Researcher: The target is glutaredoxin 3 from Planctomycetia, possibly one domain of it, and the binder is a nanobody. Residues are numbered sequentially along each chain as shown.

Target sequence: MSDHQVTIYTRAHCHLCDEAKELLERYGLQLALVDIDADAQLRQRYTTCVPVVIIDGKERFRGRVNEILLRRLLTSSQTPAE

Starting nanobody: QVQLVESGGGLVQAGGSLRLSCAASGFTSSILFMAWYRQAPGKEREWVAAINYASGTARYADSVKGRFTISRDNAKNTVYLQMNSLKPEDTAVYYCNVGAKISIGSLGEYWGQGTQVTVSA

A model of the two together, with the target as the first chain:
Amino acid sequence: MSDHQVTIYTRAHCHLCDEAKELLERYGLQLALVDIDADAQLRQRYTTCVPVVIIDGKERFRGRVNEILLRRLLTSSQTPAE
Amino acid sequence: QVQLVESGGGLVQAGGSLRLSCAASGFTSSILFMAWYRQAPGKEREWVAAINYASGTARYADSVKGRFTISRDNAKNTVYLQMNSLKPEDTAVYYCNVGAKISIGSLGEYWGQGTQVTVSA
Repeated sequence: MSDHQVTIYTRAHCHLCDEAKELLERYGLQLALVDIDADAQLRQRYTTCVPVVIIDGKERFRGRVNEILLRRLLTSSQTPAE
Repeated sequence: QVQLVESGGGLVQAGGSLRLSCAASGFTSSILFMAWYRQAPGKEREWVAAINYASGTARYADSVKGRFTISRDNAKNTVYLQMNSLKPEDTAVYYCNVGAKISIGSLGEYWGQGTQVTVSA
């Protein structure tokens, strides 16, 4: 996991958000948690779809994290092309 | 020929401390993370802590935050779990877990044999 940047849009009292956070933590990922209720635009955009998982600037998951796809992403050819 | 050698388990009274070690050898692929899991009798195996190999970022299960510290020694390819303020509910077999990139799109996970930690009241 070559220093992936992971952002999770979350809110309090969200079981799916807790599950996504715990799954991602098991892989030792650096997590930035963003509480959507601290920002009116985020709340309006994400209220019905948290958690939203952004990895290296790209949205990868909503709701549940697909562990198979996560593992593929973490072991992808993101290293420089040869 | 990957080997994970765990040590440091034992019997300790509540409130005491133990330090677990897991020495990893034989890896020819990129290690991505190292972690500790535990399994108490009659329960499913549960994650305890993980450390990112590249950054050293540590993450912990809520039940151990503030009491346990995961760390690594890159020179020895060894991960540690310092366990303080131990409680009877920490009694479990503790397993070392290493995740490594085997190839593009393929993650390998390796497990130690486990070391028993018993915390008496």

Where does the starting nanobody sit?

Modeller: On a helix end and loop around the target's Glu25 to Gln30, and on the C-terminal helix and the loop after it, Arg71 to Ser77. In the binder's CDR1, Phe33 packs against Tyr27. In CDR2, Arg59 lies on Glu25 and hydrogen-bonds to the backbone of Leu29. In CDR3, Gly105 and Ser106 make backbone hydrogen bonds to Thr75, and Glu109 forms a salt bridge with Arg71. None of these nanobodies has been made or tested: structures and binding effects alike are computed predictions.

Researcher: The first variant carries three mutations: Phe33 to Ile, Ser106 to Asp and Leu107 to Trp. Phe33 touches Tyr27, Ser106 bonds to Thr75 through its backbone, and Leu107 packs on Arg71 and Thr75. Do they help or hurt binding to the target?

Modeller: They help, by prediction, and this variant becomes the reference. Ile33 still covers Tyr27, and Asp106 keeps the backbone bond. Trp107 now reaches Tyr27, Arg71, Leu74 and Thr75. Its larger aromatic surface probably contributes, but the three changes arrive together, so none can be credited alone.

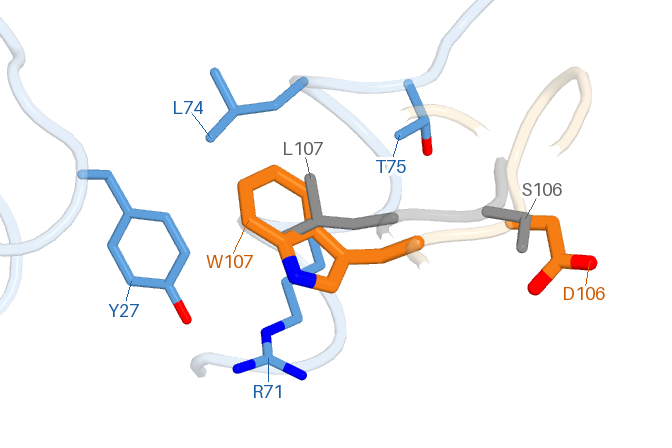
Leu107 to Trp and Ser106 to Asp, old side chains gray and new ones orange, beside the target's Tyr27, Arg71, Leu74 and Thr75 in blue. These views use one predicted model apiece and draw its polar contacts as dashes; the description keeps to bonds found in a majority of the models.

Researcher: Good or bad for binding: Trp107 to Leu on the new reference? The Trp spans Tyr27, Arg71, Leu74 and Thr75.

Modeller: Bad, and the predicted loss is large. The reference stays. The model no longer settles on a trustworthy binding pose, so there are no new contacts to read. The likely reason is size: Leu offers much less surface to cover that patch.

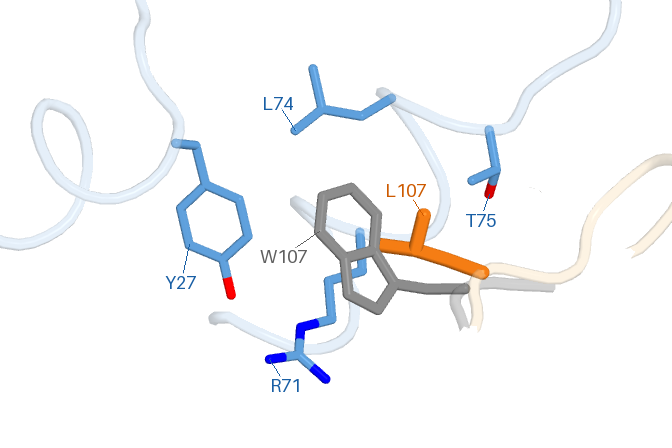
Trp107 to Leu, laid onto the earlier pose, near the target's Tyr27, Arg71, Leu74 and Thr75.

Researcher: True or false: relative to the reference, Gly105 to Leu would favor binding. Gly105 hydrogen-bonds with Thr75 through its backbone.

Modeller: False; it is predicted to disfavor binding strongly, so the reference is unchanged. No dependable pose emerges. Glycine has no side chain, and Leu probably brings bulk where the binder's backbone needs to lie close to the target.

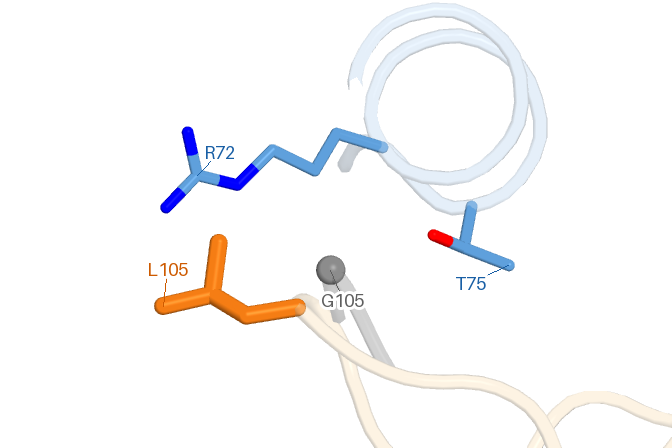
Gly105 to Leu, laid onto the earlier pose, with the target's Arg72 and Thr75.

Researcher: Next, three mutations together: Asn52 to Ser, Ser55 to Tyr and Asp106 to Lys. Asn52 packs on Gly28, Ser55 hydrogen-bonds to Asp3, and Asp106 bonds to Thr75 through its backbone. Help or hurt?

Modeller: They hurt, with a large predicted drop, and the reference stands. The binder shifts on the target. Ser52 only grazes Glu67, Tyr55 lands on Glu19 and Leu23, and Lys106 finds no lasting partner. The unchanged Arg59 also loses its hydrogen bond to Leu29. Which mutation drives the shift can't be told from this variant.

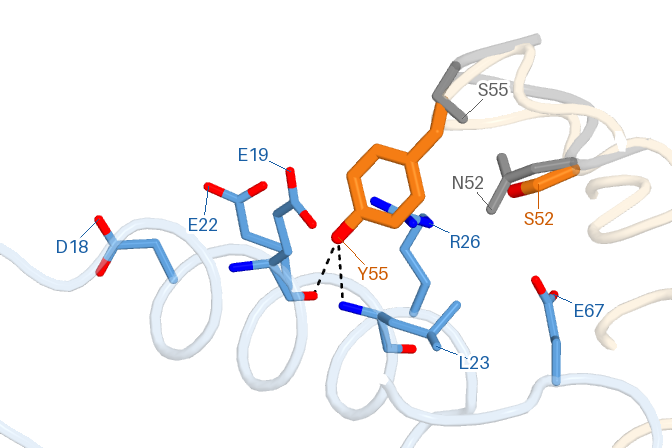
Ser55 to Tyr and Asn52 to Ser in the shifted pose, with the target's Glu19, Glu22, Leu23 and Glu67 among the residues drawn.

Researcher: Good or bad for binding: Arg59 to Asn? The Arg packs on Glu25 and its side chain hydrogen-bonds to the backbone of Leu29.

Modeller: Good, by prediction, and this variant is the new reference. Asn59 still packs on Glu25, and its side chain now hydrogen-bonds to the backbone of both Glu25 and Leu29. Nearby, the binder's Asn52 gains a hydrogen bond to the backbone of Gly28. A short, neutral amide appears to suit this stretch of exposed backbone better than a long charged chain.

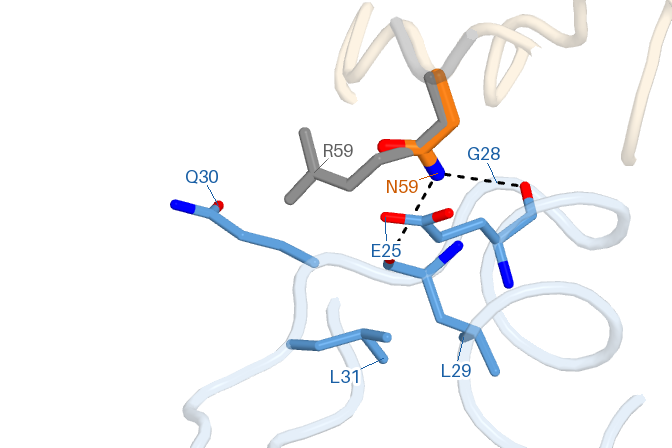
Arg59 to Asn beside the target's Glu25, Gly28, Leu29 and Gln30.

Researcher: True or false: relative to that reference, Ile33 to Val, Ser55 to Gln and Ile104 to Leu together would favor binding. Ile33 packs on Tyr27, Ser55 now only brushes Asp3, and Ile104 packs on Ser76.

Modeller: False; predicted binding is about the same, and the reference is kept. Val33 stays on Tyr27, Gln55 rests more fully on Asp3, and Leu104 covers Ser76 and Ser77. The contacts look slightly fuller, yet that brings no predicted gain. Small effects could be cancelling, but the trio can't show it.

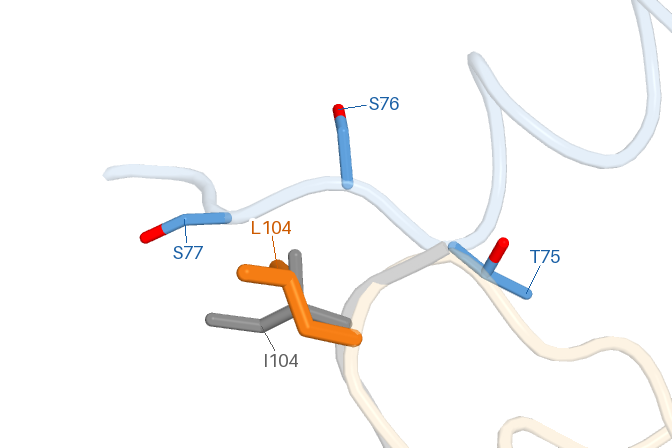
Ile104 to Leu beside the target's Thr75, Ser76 and Ser77.

Researcher: Do Thr57 to Asp, Ser103 to Ala and Gly105 to Leu help or hurt? Thr57 packs on Gln30, Ser103 grazes Thr75, and Gly105 holds its backbone bonds to Thr75.

Modeller: They hurt, severely by prediction, and the reference stays. The model finds no reliable placement for the variant. Leu105 gave the same result by itself, so its bulk is probably enough to explain this one. The effects of Asp57 and Ala103 remain hidden.

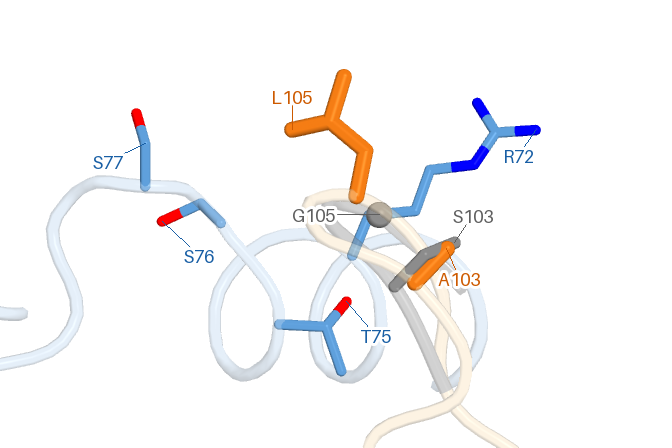
Gly105 to Leu and Ser103 to Ala, laid onto the earlier pose, with the target's Arg72, Thr75, Ser76 and Ser77.

Researcher: Good or bad for binding: Asn59 to Arg, Ile104 to Pro and Trp107 to Leu? Asn59 bonds to the backbone of Glu25 and Leu29, Ile104 packs on Ser76, and Trp107 covers Tyr27, Arg71, Leu74 and Thr75.

Modeller: Bad, with a large predicted loss; the reference holds. Again the pose can't be trusted. Losing the Trp's broad surface is a likely contributor, given the earlier single mutation. Pro104 may add to the harm, but it isn't isolated.

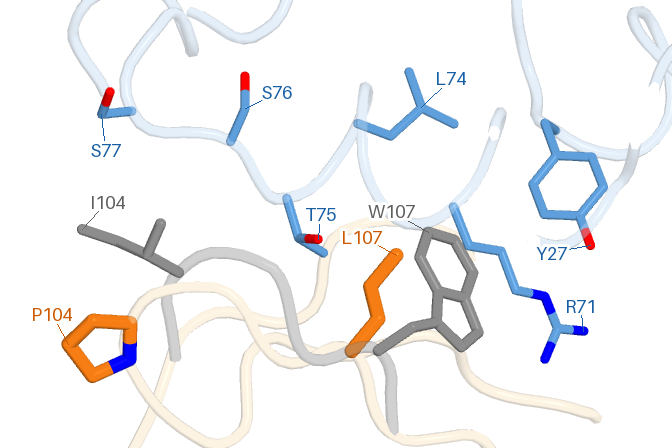
Trp107 to Leu and Ile104 to Pro, laid onto the earlier pose, near the target's Tyr27, Arg71, Leu74 and Ser76.

Researcher: True or false: Asn59 to Arg, Asp106 to Thr and Trp107 to Leu would favor binding relative to the reference. Asn59 and Trp107 have the contacts just described, and Asp106 bonds to Thr75 through its backbone.

Modeller: False; it is expected to disfavor binding by a wide margin, and the reference doesn't move. No believable complex forms in the model. The smaller Leu107 is again a plausible cause, while the part played by Thr106 stays open.

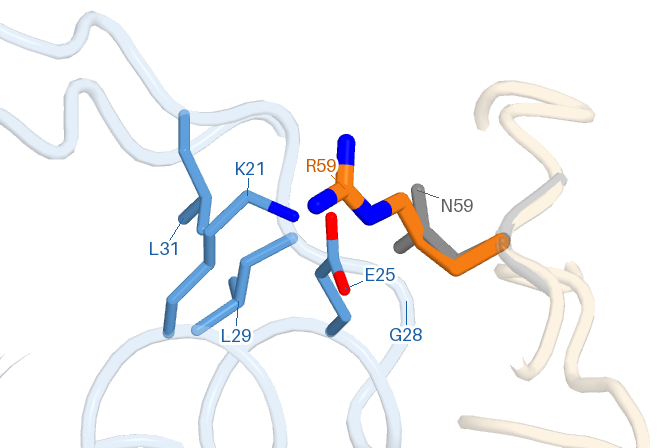
Asn59 to Arg, laid onto the earlier pose, with the target's Lys21, Glu25, Gly28 and Leu29.

Researcher: Does Ser30 to Asn help or hurt? Ser30, in CDR1, has no lasting contact with the target.

Modeller: Neither, by prediction; the two are about equal and the reference is retained. Asn30 has no lasting contact either. Swapping one small polar residue for another away from the interface would be expected to change little.

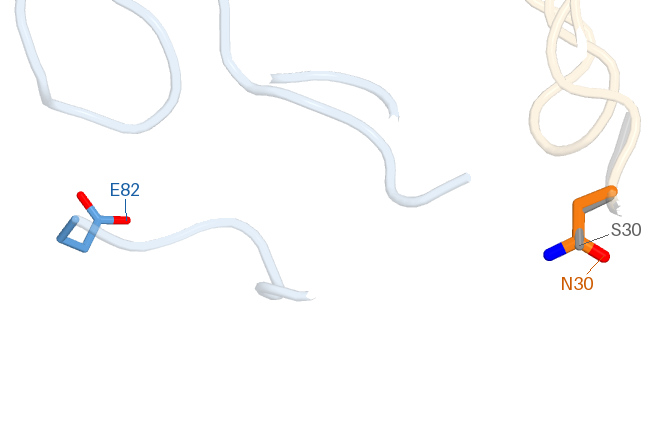
Ser30 to Asn, with Glu82 the nearest target residue drawn.

Researcher: Good or bad for binding: Leu32 to Phe, Ile33 to Met and Ala50 to Asp? Leu32 skims Leu74 and Thr75, Ile33 packs on Tyr27, and Ala50 packs on Arg26.

Modeller: Bad; the predicted loss is large, and the reference remains. The binding pose becomes uncertain. Asp near Arg26 might look attractive on charge alone, but any such attraction doesn't rescue the trio. The contacts don't reveal which mutation is to blame.

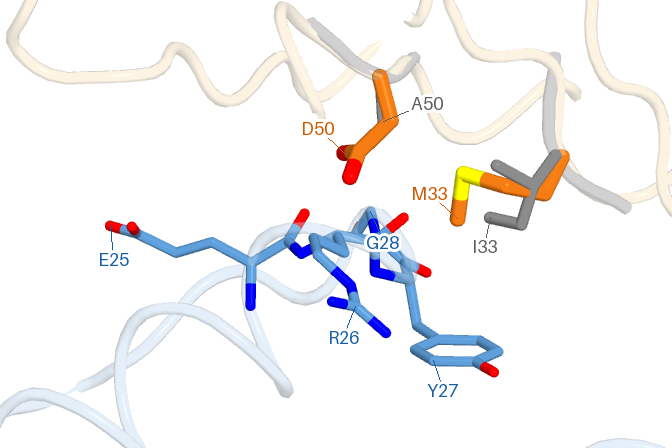
Ile33 to Met and Ala50 to Asp, laid onto the earlier pose, with the target's Glu25, Arg26 and Tyr27.

Researcher: True or false: Leu32 to Tyr, Asn52 to Ser and Asn59 to Thr would favor binding. Leu32 touches the target only lightly, Asn52 packs on Gly28 and bonds to its backbone, and Asn59 bonds to the backbone of Glu25 and Leu29.

Modeller: False; binding is predicted to be much weaker, and the reference stays. No pose can be relied on. Both Asn residues give up amide side chains that were bonding to target backbone, which may well matter, though Tyr32 can't be excluded.

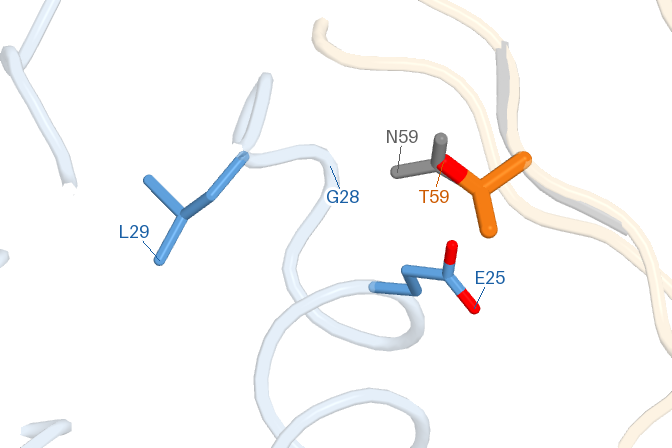
Asn59 to Thr, laid onto the earlier pose, beside the target's Glu25, Gly28 and Leu29.

Researcher: Does Ile33 to Val, now by itself, help or hurt? Ile33 packs on Tyr27.

Modeller: It helps, by prediction, and the variant becomes the reference. Val33 packs on the same Tyr27, so the contacts alone don't explain the gain. Perhaps the slightly smaller side chain simply fits better there.

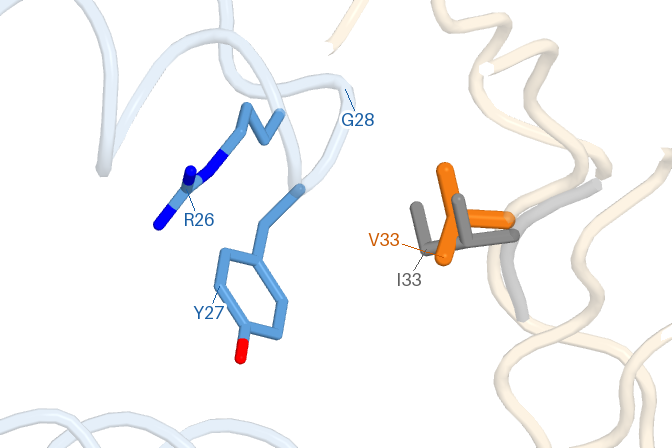
Ile33 to Val beside the target's Arg26, Tyr27 and Gly28.

Researcher: Good or bad for binding: Trp107 to Leu on this newer reference? The Trp still covers Tyr27, Arg71, Leu74 and Thr75.

Modeller: Bad, by prediction, though the drop is plain rather than drastic. The reference keeps its Trp. This time the pose survives: Leu107 packs on Arg71 and Thr75 but gives up Tyr27 and Leu74. That fits the idea that Leu is too small to cover the whole patch.

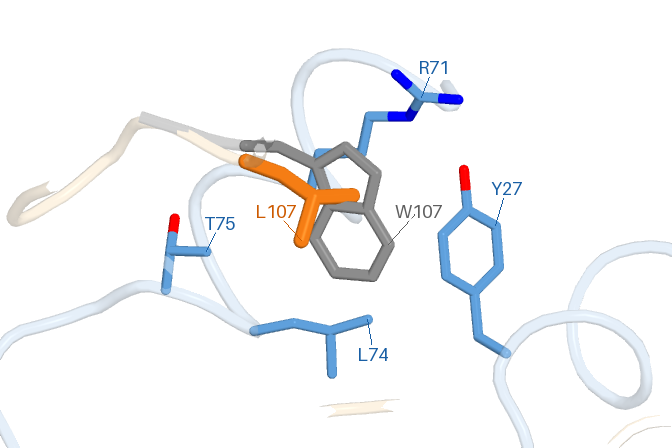
Trp107 to Leu in the Val33 background, with the target's Tyr27, Arg71, Leu74 and Thr75.

Researcher: True or false: Ala50 to Pro would favor binding relative to the reference. Ala50 packs on Arg26.

Modeller: False; it is predicted to disfavor binding strongly, and the reference is unchanged. The model loses confidence in the pose. Proline restricts the backbone, so it may disturb the shape of the binder around this contact.

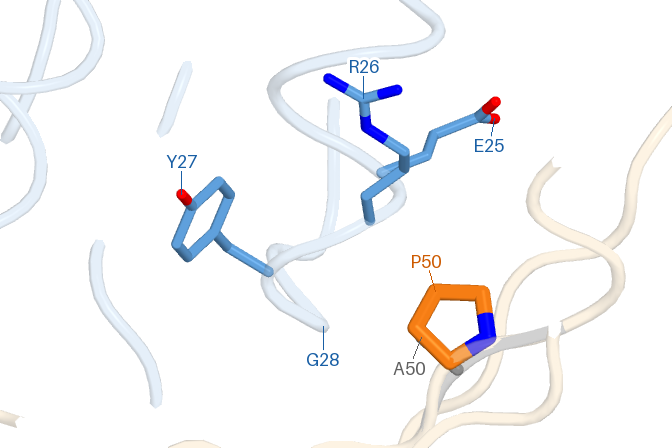
Ala50 to Pro, laid onto the earlier pose, with the target's Glu25, Arg26, Tyr27 and Gly28.

Researcher: Does Asn59 to Glu help or hurt? The Asn side chain bonds to the backbone of Glu25 and Leu29 and packs on Glu25.

Modeller: It hurts, with a large predicted loss, so the reference keeps Asn59. The binder takes up a different pose, in which Glu59 hydrogen-bonds to Asn66 and packs on Ile68. Repulsion between two negative charges, Glu59 and the target's Glu25, is a likely reason the original placement is abandoned.

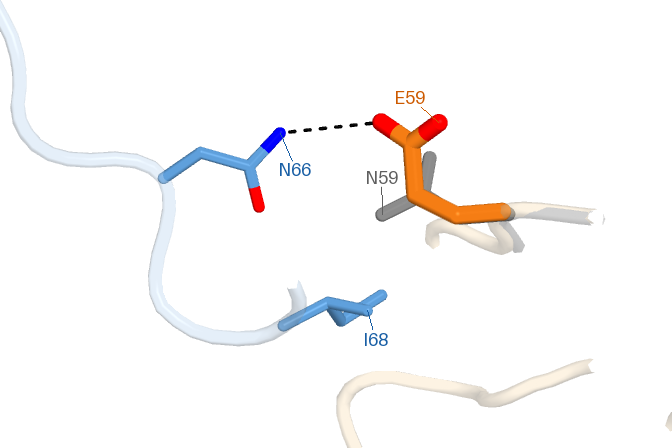
Asn59 to Glu in its different pose, with the target's Asn66 and Ile68.

Researcher: Good or bad for binding: Ile104 to Leu, Gly105 to Asp and Trp107 to Leu? Ile104 packs on Ser76 and Ser77, Gly105 has its backbone bonds to Thr75, and Trp107 has its four-residue patch.

Modeller: Bad, by a wide predicted margin; the reference stays. The pose is no longer dependable. Leu107 alone cost less on this same reference, so something more is going on. A side chain at position 105 is a reasonable suspect, but the combination can't prove it.

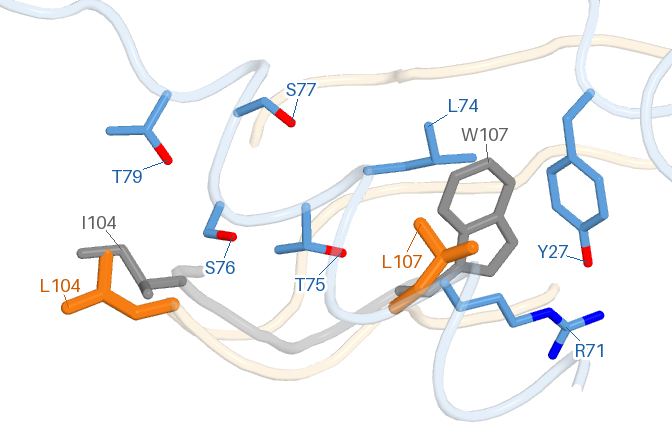
Trp107 to Leu and Ile104 to Leu, with the target's Tyr27, Arg71, Leu74, Ser76 and Ser77 among the residues drawn.

Researcher: True or false: Ile104 to Val would favor binding. Ile104 packs on Ser76 and Ser77.

Modeller: False; binding is predicted to be essentially unaffected, and the reference stays. Val104 packs on the same two serines. Both side chains are branched and greasy, so a near tie is unsurprising.

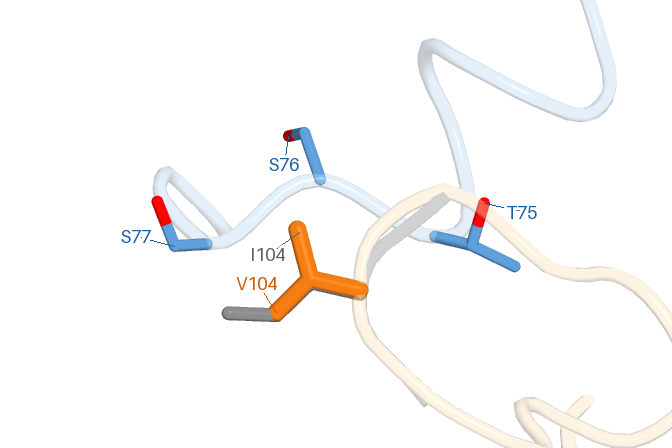
Ile104 to Val beside the target's Thr75, Ser76 and Ser77.

Researcher: Which design is the overall best, and how does it differ from the start?

Modeller: The reference with Val33, Asn59, Asp106 and Trp107, in place of Phe, Arg, Ser and Leu. It is predicted to bind far better than the starting nanobody.

Final nanobody: QVQLVESGGGLVQAGGSLRLSCAASGFTSSILVMAWYRQAPGKEREWVAAINYASGTANYADSVKGRFTISRDNAKNTVYLQMNSLKPEDTAVYYCNVGAKISIGDWGEYWGQGTQVTVSA

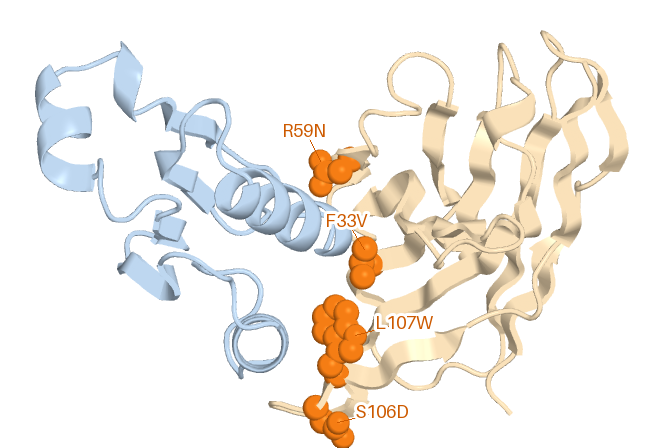
The whole final complex, target pale blue and binder pale orange, with the side chains that differ from the start as orange spheres.

Researcher: What does this target want from a binder?

Modeller: The predictions favor a broad aromatic at 107, where Trp covers Tyr27, Arg71, Leu74 and Thr75; Leu is worse in both backgrounds where it was tried alone. They favor glycine at 105, next to Thr75: Leu fails alone, and Asp fails in company. At 59 they favor Asn, whose side chain bonds to the backbone of Glu25 and Leu29. Arg is poorer there, Glu is much poorer, and Thr is doubtful because it came with other changes.

At 33, a small branched greasy residue suits Tyr27, with Val ahead of Ile. At 50, keep the small Ala against Arg26: Pro fails alone, and Asp within a trio. Position 104 is more forgiving: Val matches Ile, and Leu was tolerated in a mixed variant, but Pro is suspect.

Some questions stay open. Asp106 arrived with other mutations, and its recorded contact is through the backbone, so the value of its side chain is unknown. Asn52 bonds to Asp3 and the backbone of Gly28 in the final model, but its replacement by Ser was never isolated. Glu109's salt bridge with Arg71 looks worth keeping, though no variant tests it. Lys65 sits near the target's Lys21, a like-charge pairing that is also untested.